Interviewer: What is the target?

Designer: A TIGR00153 family protein from Bacillota, possibly just one domain of it. The binder is a nanobody of 113 residues. All structures and binding outcomes here come from computation rather than measurement.

Interviewer: Each chain is numbered sequentially, without an antibody scheme. The target is: MARVKDSYYFETFVECADYSLQAAKLLKEIMTDYDSTMIGENTKKIHFIEHQGDQVKHNLTKVLARAFITPFDREDIAELSQKIDTMTDSIESVGMRLYTNNIKKIRPDALPVISLLINAVEDVKTLLKEMPNFKRNTAFKDLIIRVNSVEEEADKLFIENMHRLSVEESDPMNVLMWRDIYNALERSVDACEYVADTVEMVVLKNS

The starting nanobody is: DVQLVESGGGLVQPGGSLRLSCAASESIFSNSIMAWYRQGPGEQRELVAVISVEGTTSYADSVKGRFTISRDNAKNMVYLLMSNLRPEDTAVYYCNRLTSRPWGQGTQVTVSS

Backbone model:
């Protein structure tokens, strides 16, 4: 096999995060113009995107197993690729839970959380793009701060949404179903923060 | 009002190429993830290629490496460049927003020796 340039690993991280971004934007479209009769079909479309990311990660794993020289610790490369994959899986899980809970109508307060998720994934993608150039990019720390700030805002919305659900919703089954959706959304934003944390640790180890 | 018009299909020999075009109204195209689907004889419609607003592409395994989706946001156009065509690519091809139900007429692609 021809040697693999260091740029391959960084470009692959960005490509995987871009599939996460596609999945998040598709999820927002599905939830904004929600048709409960189409949710089964629409979750297959989210899975189509996730599958592309999974194939790219699988190829990176194969390359990594045979690589003699890597741009940083091979364990950190594997961990970062896994964290990005988890970000995409978490986003897909929101769509899947809309289906498995048979959600008929989207609660409007979920839409701001989806918008925050998209912002978080965009910031993570930008962070991964800048990873090879962290010494030259004075905004690198600002990107990490932005991801953390989005997570903090999402935490606030999560608390507010859970409280509002308990106050407004009289059907216990709807409360259970929507707690599941809100938790899935929260985990998706958390996954973005975990990727940013991993990037920050890798950068510190290699400074 | 015509909102989606697919064109560029035709009869082609195996190994040949075609370029499909999709003219979409701004109300459909603007800020939308666009996709190409196909439906072969007696088959269900399947997703073939996706392109995000930012230009990130995704492909079904069966066409990866042979098909290229692209978009021209200034003209509200989506394209599918198909190369190294095979008989199993024979289908009516449709474009749409990824989440939309209303379908255009589609454009027939026939790959036959």
């Amino acid at each position: 096999m021809a040697r693999v340039k260091d740029s391959y690993y960084f470009e692959t991280f960005v490509e995987c995060a871009d599939y996460s971004l596609q999945a998040a934007k598709l999820l927002k479209e599905i939830m904004t113009d929600y048709d409960s009769t189409m949710i089964g079909e629409n979750t297959k479309k989210i899975h189509f995107i996730e599958h592309q990311g999974d194939q790219v990660k699988h190829n990176l794993t194969k390359v990594l197993a045979r690589a003699f020289i890597t741009p940083f610790d091979r364990e950190d490369i594997a961990e970062l690729s896994q964290k990005i994959d988890t970000m995409t899986d978490s986003i897909e899980s929101v769509g899947m839970r809309l289906y498995t809970n048979n959600i008929k109508k989207i609660r409007p307060d979920a839409l701001p959380v989806i918008s925050l998720l998209i912002n978080a994934v965009e910031d993570v993608k930008t962070l991964l793009k800048e990873m090879p150039n962290f010494k030259r990019n004075t905004a690198f720390k600002d990107l990490i701060i932005r991801v953390n700030s989005v997570e903090e805002e999402a935490d606030k919305l999560f608390i507010e949404n859970m409280h509002r659900l308990s106050v407004e919703e009289s059907d216990p089954m709807n409360v259970l179903m929507w707690r599941d959706i809100y938790n899935a959304l929260e985990r998706s934003v958390d996954a973005c923060e975990y990727v940013a944390d991993t990037v920050e640790m890798v950068v510190l180890k290699n400074s | 009002d015509v909102q989606l018009v697919e064109s560029g299909g035709g009869l082609v020999q195996p190994g040949g190429s075609l370029r499909l075009s999709c003219a979409a109204s701004e109300s459909i195209f603007s800020n939308s993830i666009m996709a190409w689907y196909r439906q072969g004889p007696g088959e269900q419609r399947e997703l073939v290629a996706v392109i995000s607003v930012e230009g990130t592409t995704s492909y079904a395994d069966s066409v990866k490496g042979r098909f290229t989706i692209s978009r021209d946001n200034a003209k509200n156009m989506v394209y599918l460049l198909m190369s190294n065509l095979r008989p199993e690519d024979t289908a009516v091809y449709y474009c749409n927003r990824l989440t939309s139900r209303p379908w255009g007429q589609g454009t027939q692609v026939t790959v036959s020796s």

Where is the site?

Designer: On a mostly helical surface, from target Asp18 to Gln55, that mixes charged, polar and hydrophobic side chains.

Interviewer: The first design makes T56I in CDR2 and L98V in CDR3. Thr56 hydrogen-bonds to target Asp18 and lies against Gln22, while Leu98 contacts Leu26 and Lys45. Do they improve the fit?

Designer: Yes, predicted binding improves greatly, and both are kept. Ile56 rests on Asp18 and Gln22, adding a backbone hydrogen bond with Gln22. Val98 retains a backbone hydrogen bond with Lys45, and binder Arg101 gains a salt bridge to Glu41. The pair may seat the loops better, but neither mutation can be credited alone.

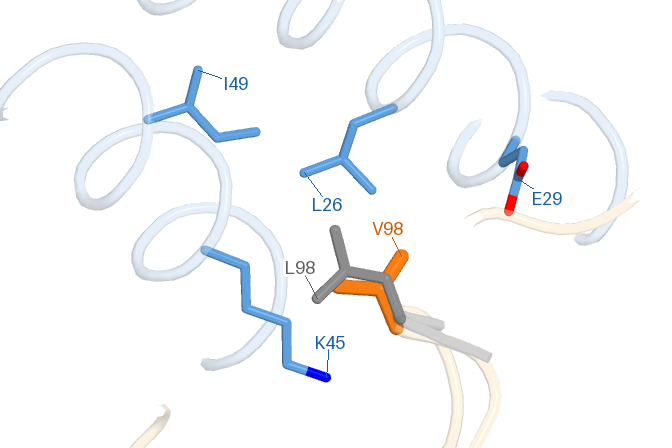
L98V near target Leu26, Glu29, Lys45 and Ile49, with the old side chain gray, the new one orange and the target's residues blue. Throughout, dashed lines are the polar contacts of just the one model drawn; the text goes by what most predictions agree on, which may be fewer bonds.

Interviewer: How would binding shift with I33Y in CDR1 and T57S in CDR2? Ile33 sits against target Lys25, Leu26 and Glu29, and Thr57 grazes Tyr19 and Gln22.

Designer: It is predicted to weaken, so both are dropped. Tyr33 hydrogen-bonds to the target's Gln22 backbone and Ser57 stays peripheral, but binder Ile56 loses its bond with Gln22. The larger ring may nudge CDR2 out of place.

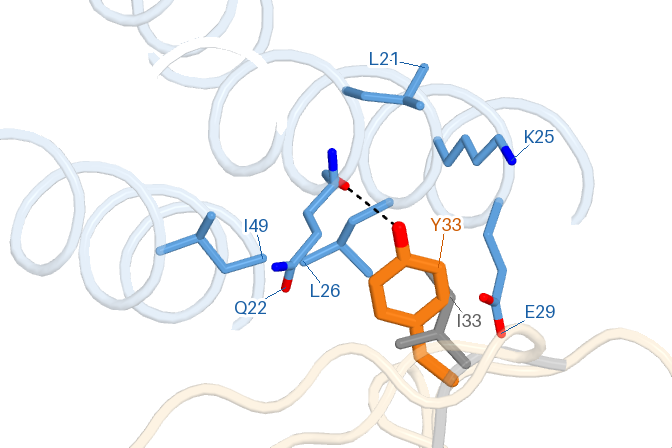
I33Y beside target Gln22, Lys25, Leu26 and Glu29.

Interviewer: CDR2's Glu54 forms a salt bridge with target Lys25, and CDR3's Arg97 only brushes target Asp33. How does E54D with R97K rank against the best design so far?

Designer: Above it in the predictions, so both carry forward. Asp54 keeps the Lys25 bridge, and Lys97 forms one with Asp33. That added charge pair could help, as could the shorter, less flexible acid.

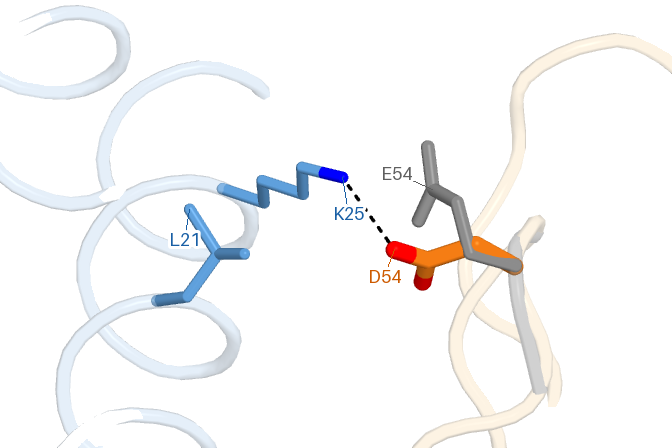
E54D beside target Leu21 and Lys25.

Interviewer: Do S52P in CDR2 and T99Q in CDR3 make a better or a worse binder? Ser52 skims target Gln22, and Thr99 rests on Glu29 and Ile30.

Designer: A worse one, as modelled, and neither stays. Pro52 presses on Gln22, while Gln99 hydrogen-bonds to Asn42 and the backbone of target Ile30, Asp33 and Asp35. However, binder Asp54 and Lys97 lose their salt bridges, which probably outweighs those additions.

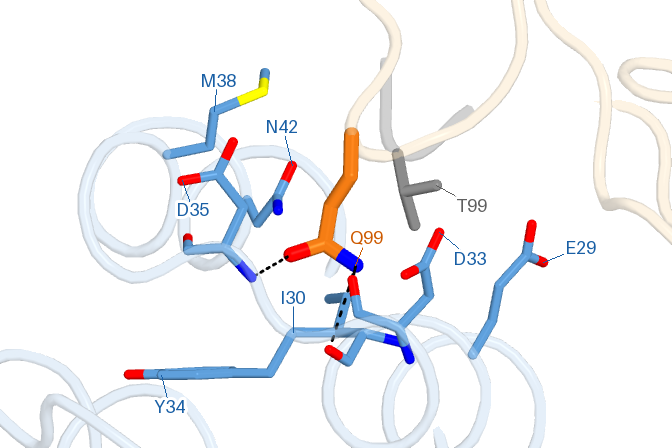
T99Q among target Glu29, Ile30, Asp33, Asp35 and Asn42.

Interviewer: In CDR2, Asp54 pairs with target Lys25, and Tyr59 has a backbone hydrogen bond with Gln52. Is D54N with Y59V a gain or a loss?

Designer: A large predicted loss, and both are discarded. No reliable bound arrangement emerges. Asparagine cannot form the salt bridge, a plausible cause, though Val59 may also contribute.

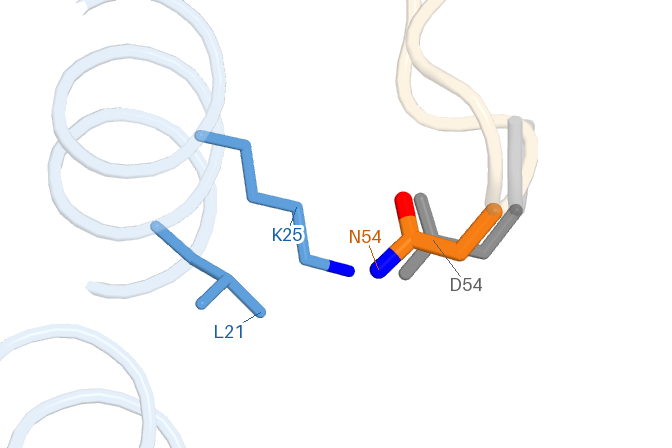
D54N laid onto the earlier design's pose, near target Leu21 and Lys25.

Interviewer: Does Y59F with T99W improve complementarity? Tyr59 has that bond with target Gln52, and Thr99 contacts Glu29 and Ile30.

Designer: No, computed binding worsens sharply, so neither is kept. The binder's placement becomes uncertain. Tryptophan may be too bulky here, but its effect cannot be separated from losing the tyrosine hydroxyl.

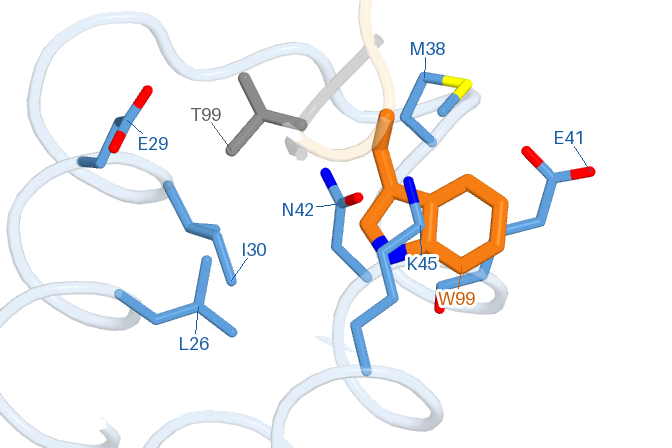
T99W laid onto the earlier design's pose, near target Glu29, Ile30, Asn42 and Lys45.

Interviewer: Binder Ile33 lies against target Lys25 and Leu26, with a backbone hydrogen bond to Glu29. What would I33L alone do?

Designer: It is expected to strengthen binding, giving a new best design so far. Leu33 preserves those contacts, while binder Ser52 gains a hydrogen bond to Gln22 and Thr99 gains one to Glu29. Moving the side chain's branch outward probably lets the neighboring loops settle while keeping a hydrophobic partner for Leu26.

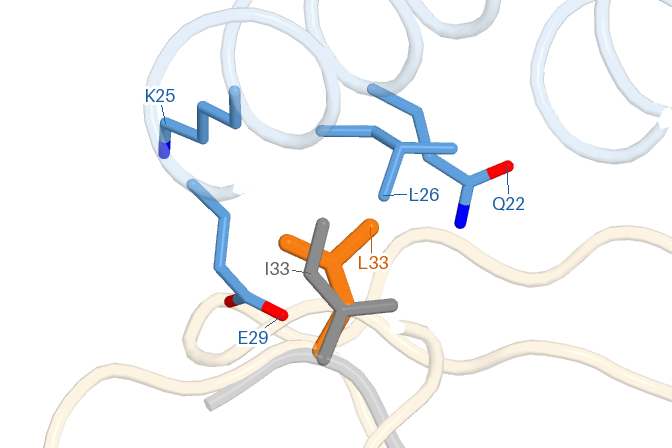
I33L beside target Gln22, Lys25, Leu26 and Glu29.

Interviewer: In CDR2, Ile56 covers target Asp18, Leu21 and Gln22. Ser58 hydrogen-bonds to Gln22 and nestles against Phe48 and Gln52. Where does I56V with S58F rank?

Designer: Far below the best design so far in predicted binding, so both go. No convincing complex forms in the model. Phenylalanine cannot make serine's hydrogen bond and may crowd the site, while valine offers less surface.

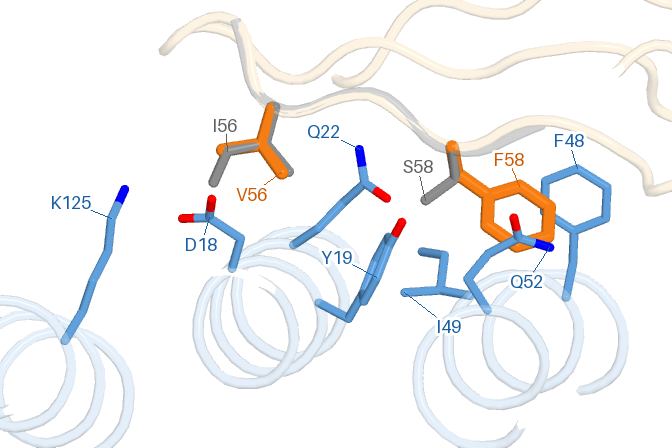
S58F and I56V laid onto the earlier design's pose, near target Asp18, Gln22, Phe48 and Gln52.

Interviewer: Leu33 contacts target Lys25 and Leu26, and Tyr59 bonds with Gln52. Do L33D and Y59L make the binder better or worse?

Designer: Much worse, by prediction, and both are dropped. Leu59 keeps the backbone bond. The binder's new Asp33 pairs with Lys25 but leaves Leu26, while binder Asp54 loses Lys25 and sits near the like-charged target Asp18. Binder Tyr37 also loses its hydrogen bond to Lys45. The new acid seemingly competes for Lys25, though Leu59 may share the blame.

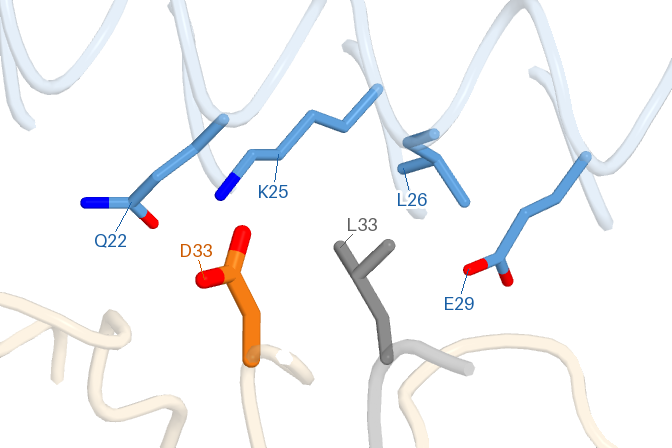
L33D beside target Gln22, Lys25, Leu26 and Glu29.

Interviewer: Is I56E with T57M a gain or a loss? Ile56 rests on target Asp18, Leu21 and Gln22, and Thr57 lightly touches Tyr19 and Gln22.

Designer: Seemingly neither. Predicted binding is about level, and the best design so far stands. Glu56 still contacts Leu21 and Gln22 and adds a salt bridge to Lys25, but lies near negative Asp18. Binder Asp54 also nears target Glu122, and Met57 stays peripheral. Attraction and repulsion may cancel.

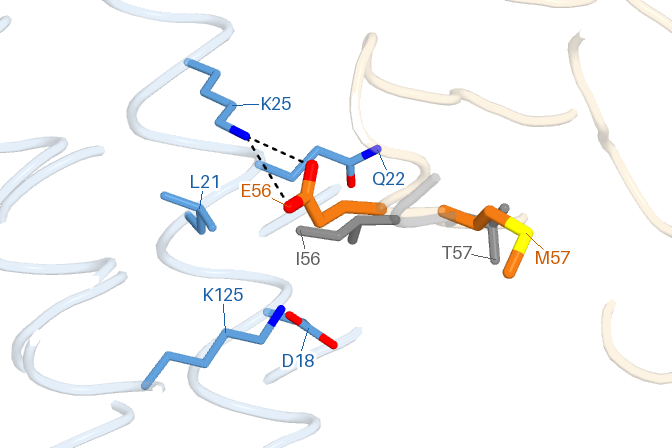
I56E and T57M near target Asp18, Leu21, Gln22 and Lys25.

Interviewer: Does S58Y alone improve the fit? Ser58 hydrogen-bonds to target Gln22, next to Phe48 and Gln52.

Designer: No, modelled binding worsens greatly, and serine stays. The binder has no dependable position on the target. Tyrosine retains a hydroxyl, so together with the phenylalanine design this suggests there is too little room for a ring.

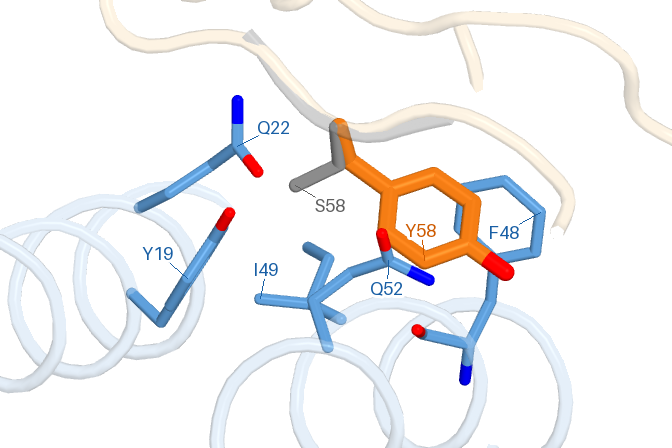
S58Y laid onto the earlier design's pose, near target Gln22, Phe48 and Gln52.

Interviewer: How would binding shift with D54N by itself, at the acid that pairs with target Lys25?

Designer: It is predicted to weaken drastically, so Asp54 remains. Again the bound arrangement is uncertain. Asparagine is nearly aspartate's size, so the missing charge is the likely cause. This mutation could account for the earlier D54N and Y59V result on its own.

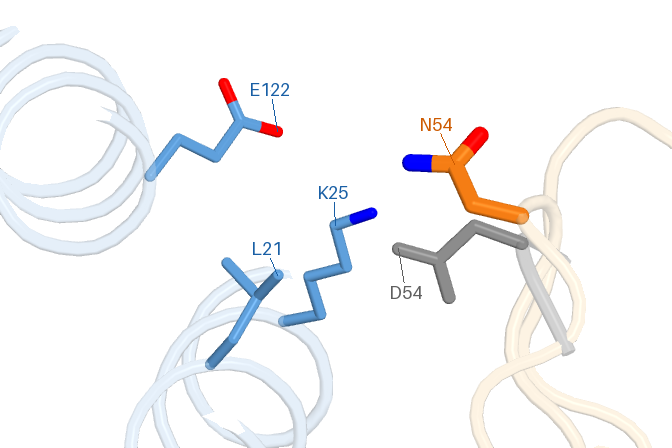
D54N near target Leu21, Lys25 and Glu122.

Interviewer: Thr57 sits at the interface's edge, just reaching target Tyr19 and Gln22. How does T57P rank?

Designer: Below the best design so far, as computed, and it is set aside. Pro57 gains a backbone hydrogen bond with Tyr19, but binder Ser52 loses its bond to Gln22. Proline's constrained backbone may distort CDR2.

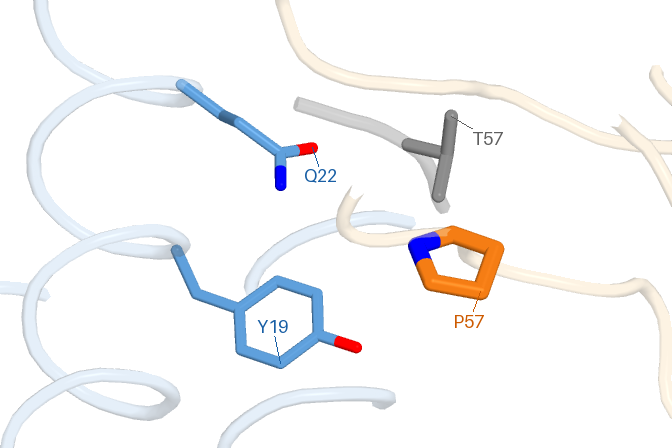
T57P beside target Tyr19 and Gln22.

Interviewer: Tyr59 bonds with target Gln52, while Thr99 hydrogen-bonds to Glu29 and touches Ile30. Do Y59N and T99P give a better or a worse binder?

Designer: A far worse one in the predictions, so neither is adopted. The model finds no trustworthy placement. Proline removes threonine's hydroxyl and restricts CDR3, while asparagine removes an aromatic ring that may support CDR2. Either could be responsible.

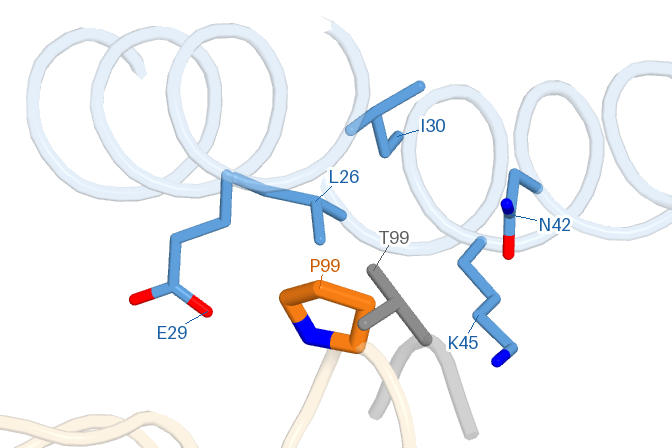
T99P near target Leu26, Glu29, Ile30, Asn42 and Lys45.

Interviewer: CDR1's Asn31 makes only glancing contact with target Glu29. Is N31L a gain or a loss?

Designer: Roughly a wash for predicted binding, and Asn31 stays. Leu31 is equally peripheral, which probably explains the tolerance, although binder Thr99 loses its hydrogen bond to Glu29.

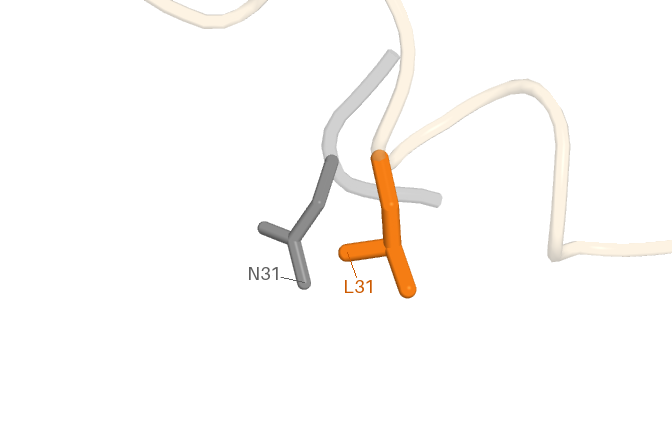
N31L, with no target residue close enough to be drawn.

Interviewer: Which design is best overall?

Designer: The one carrying I33L, E54D, T56I, R97K and L98V. Its predicted binding is far better than the start's, and its interface is confidently modelled. Its sequence is: DVQLVESGGGLVQPGGSLRLSCAASESIFSNSLMAWYRQGPGEQRELVAVISVDGITSYADSVKGRFTISRDNAKNMVYLLMSNLRPEDTAVYYCNKVTSRPWGQGTQVTVSS

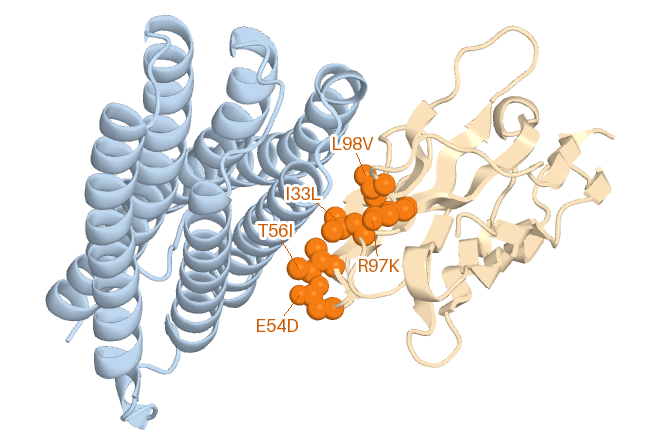
The whole final complex, with the target pale blue, the binder pale orange and side chains that differ from the start as orange spheres.

Interviewer: What does this target want from a binder?

Designer: The predictions favor an acid at binder position 54 facing target Lys25, leucine at 33 against Lys25 and Leu26, and small polar serines at 52 and 58 bonding to Gln22. Position 56 suits a side chain that reaches Leu21 and Gln22, such as isoleucine.

In CDR3, they favor Val98 against target Leu26 and Lys45, and Thr99 bonding to Glu29. Lys97 ends up against Glu29, so its bridge to target Asp33 is not a constant feature. The binder's framework contributes too, with Tyr37 bonding to Lys45, Asp61 bonding to His51 and Gln55, and Leu47 and Ala60 joining CDR2's Val50 around Phe48.

Tyr59 is prudent to keep, since every design replacing it fares much worse, though always alongside another mutation. The predictions argue against neutralizing position 54, a ring at 58 or proline at 57 and, less certainly, against an acid or a ring at 33.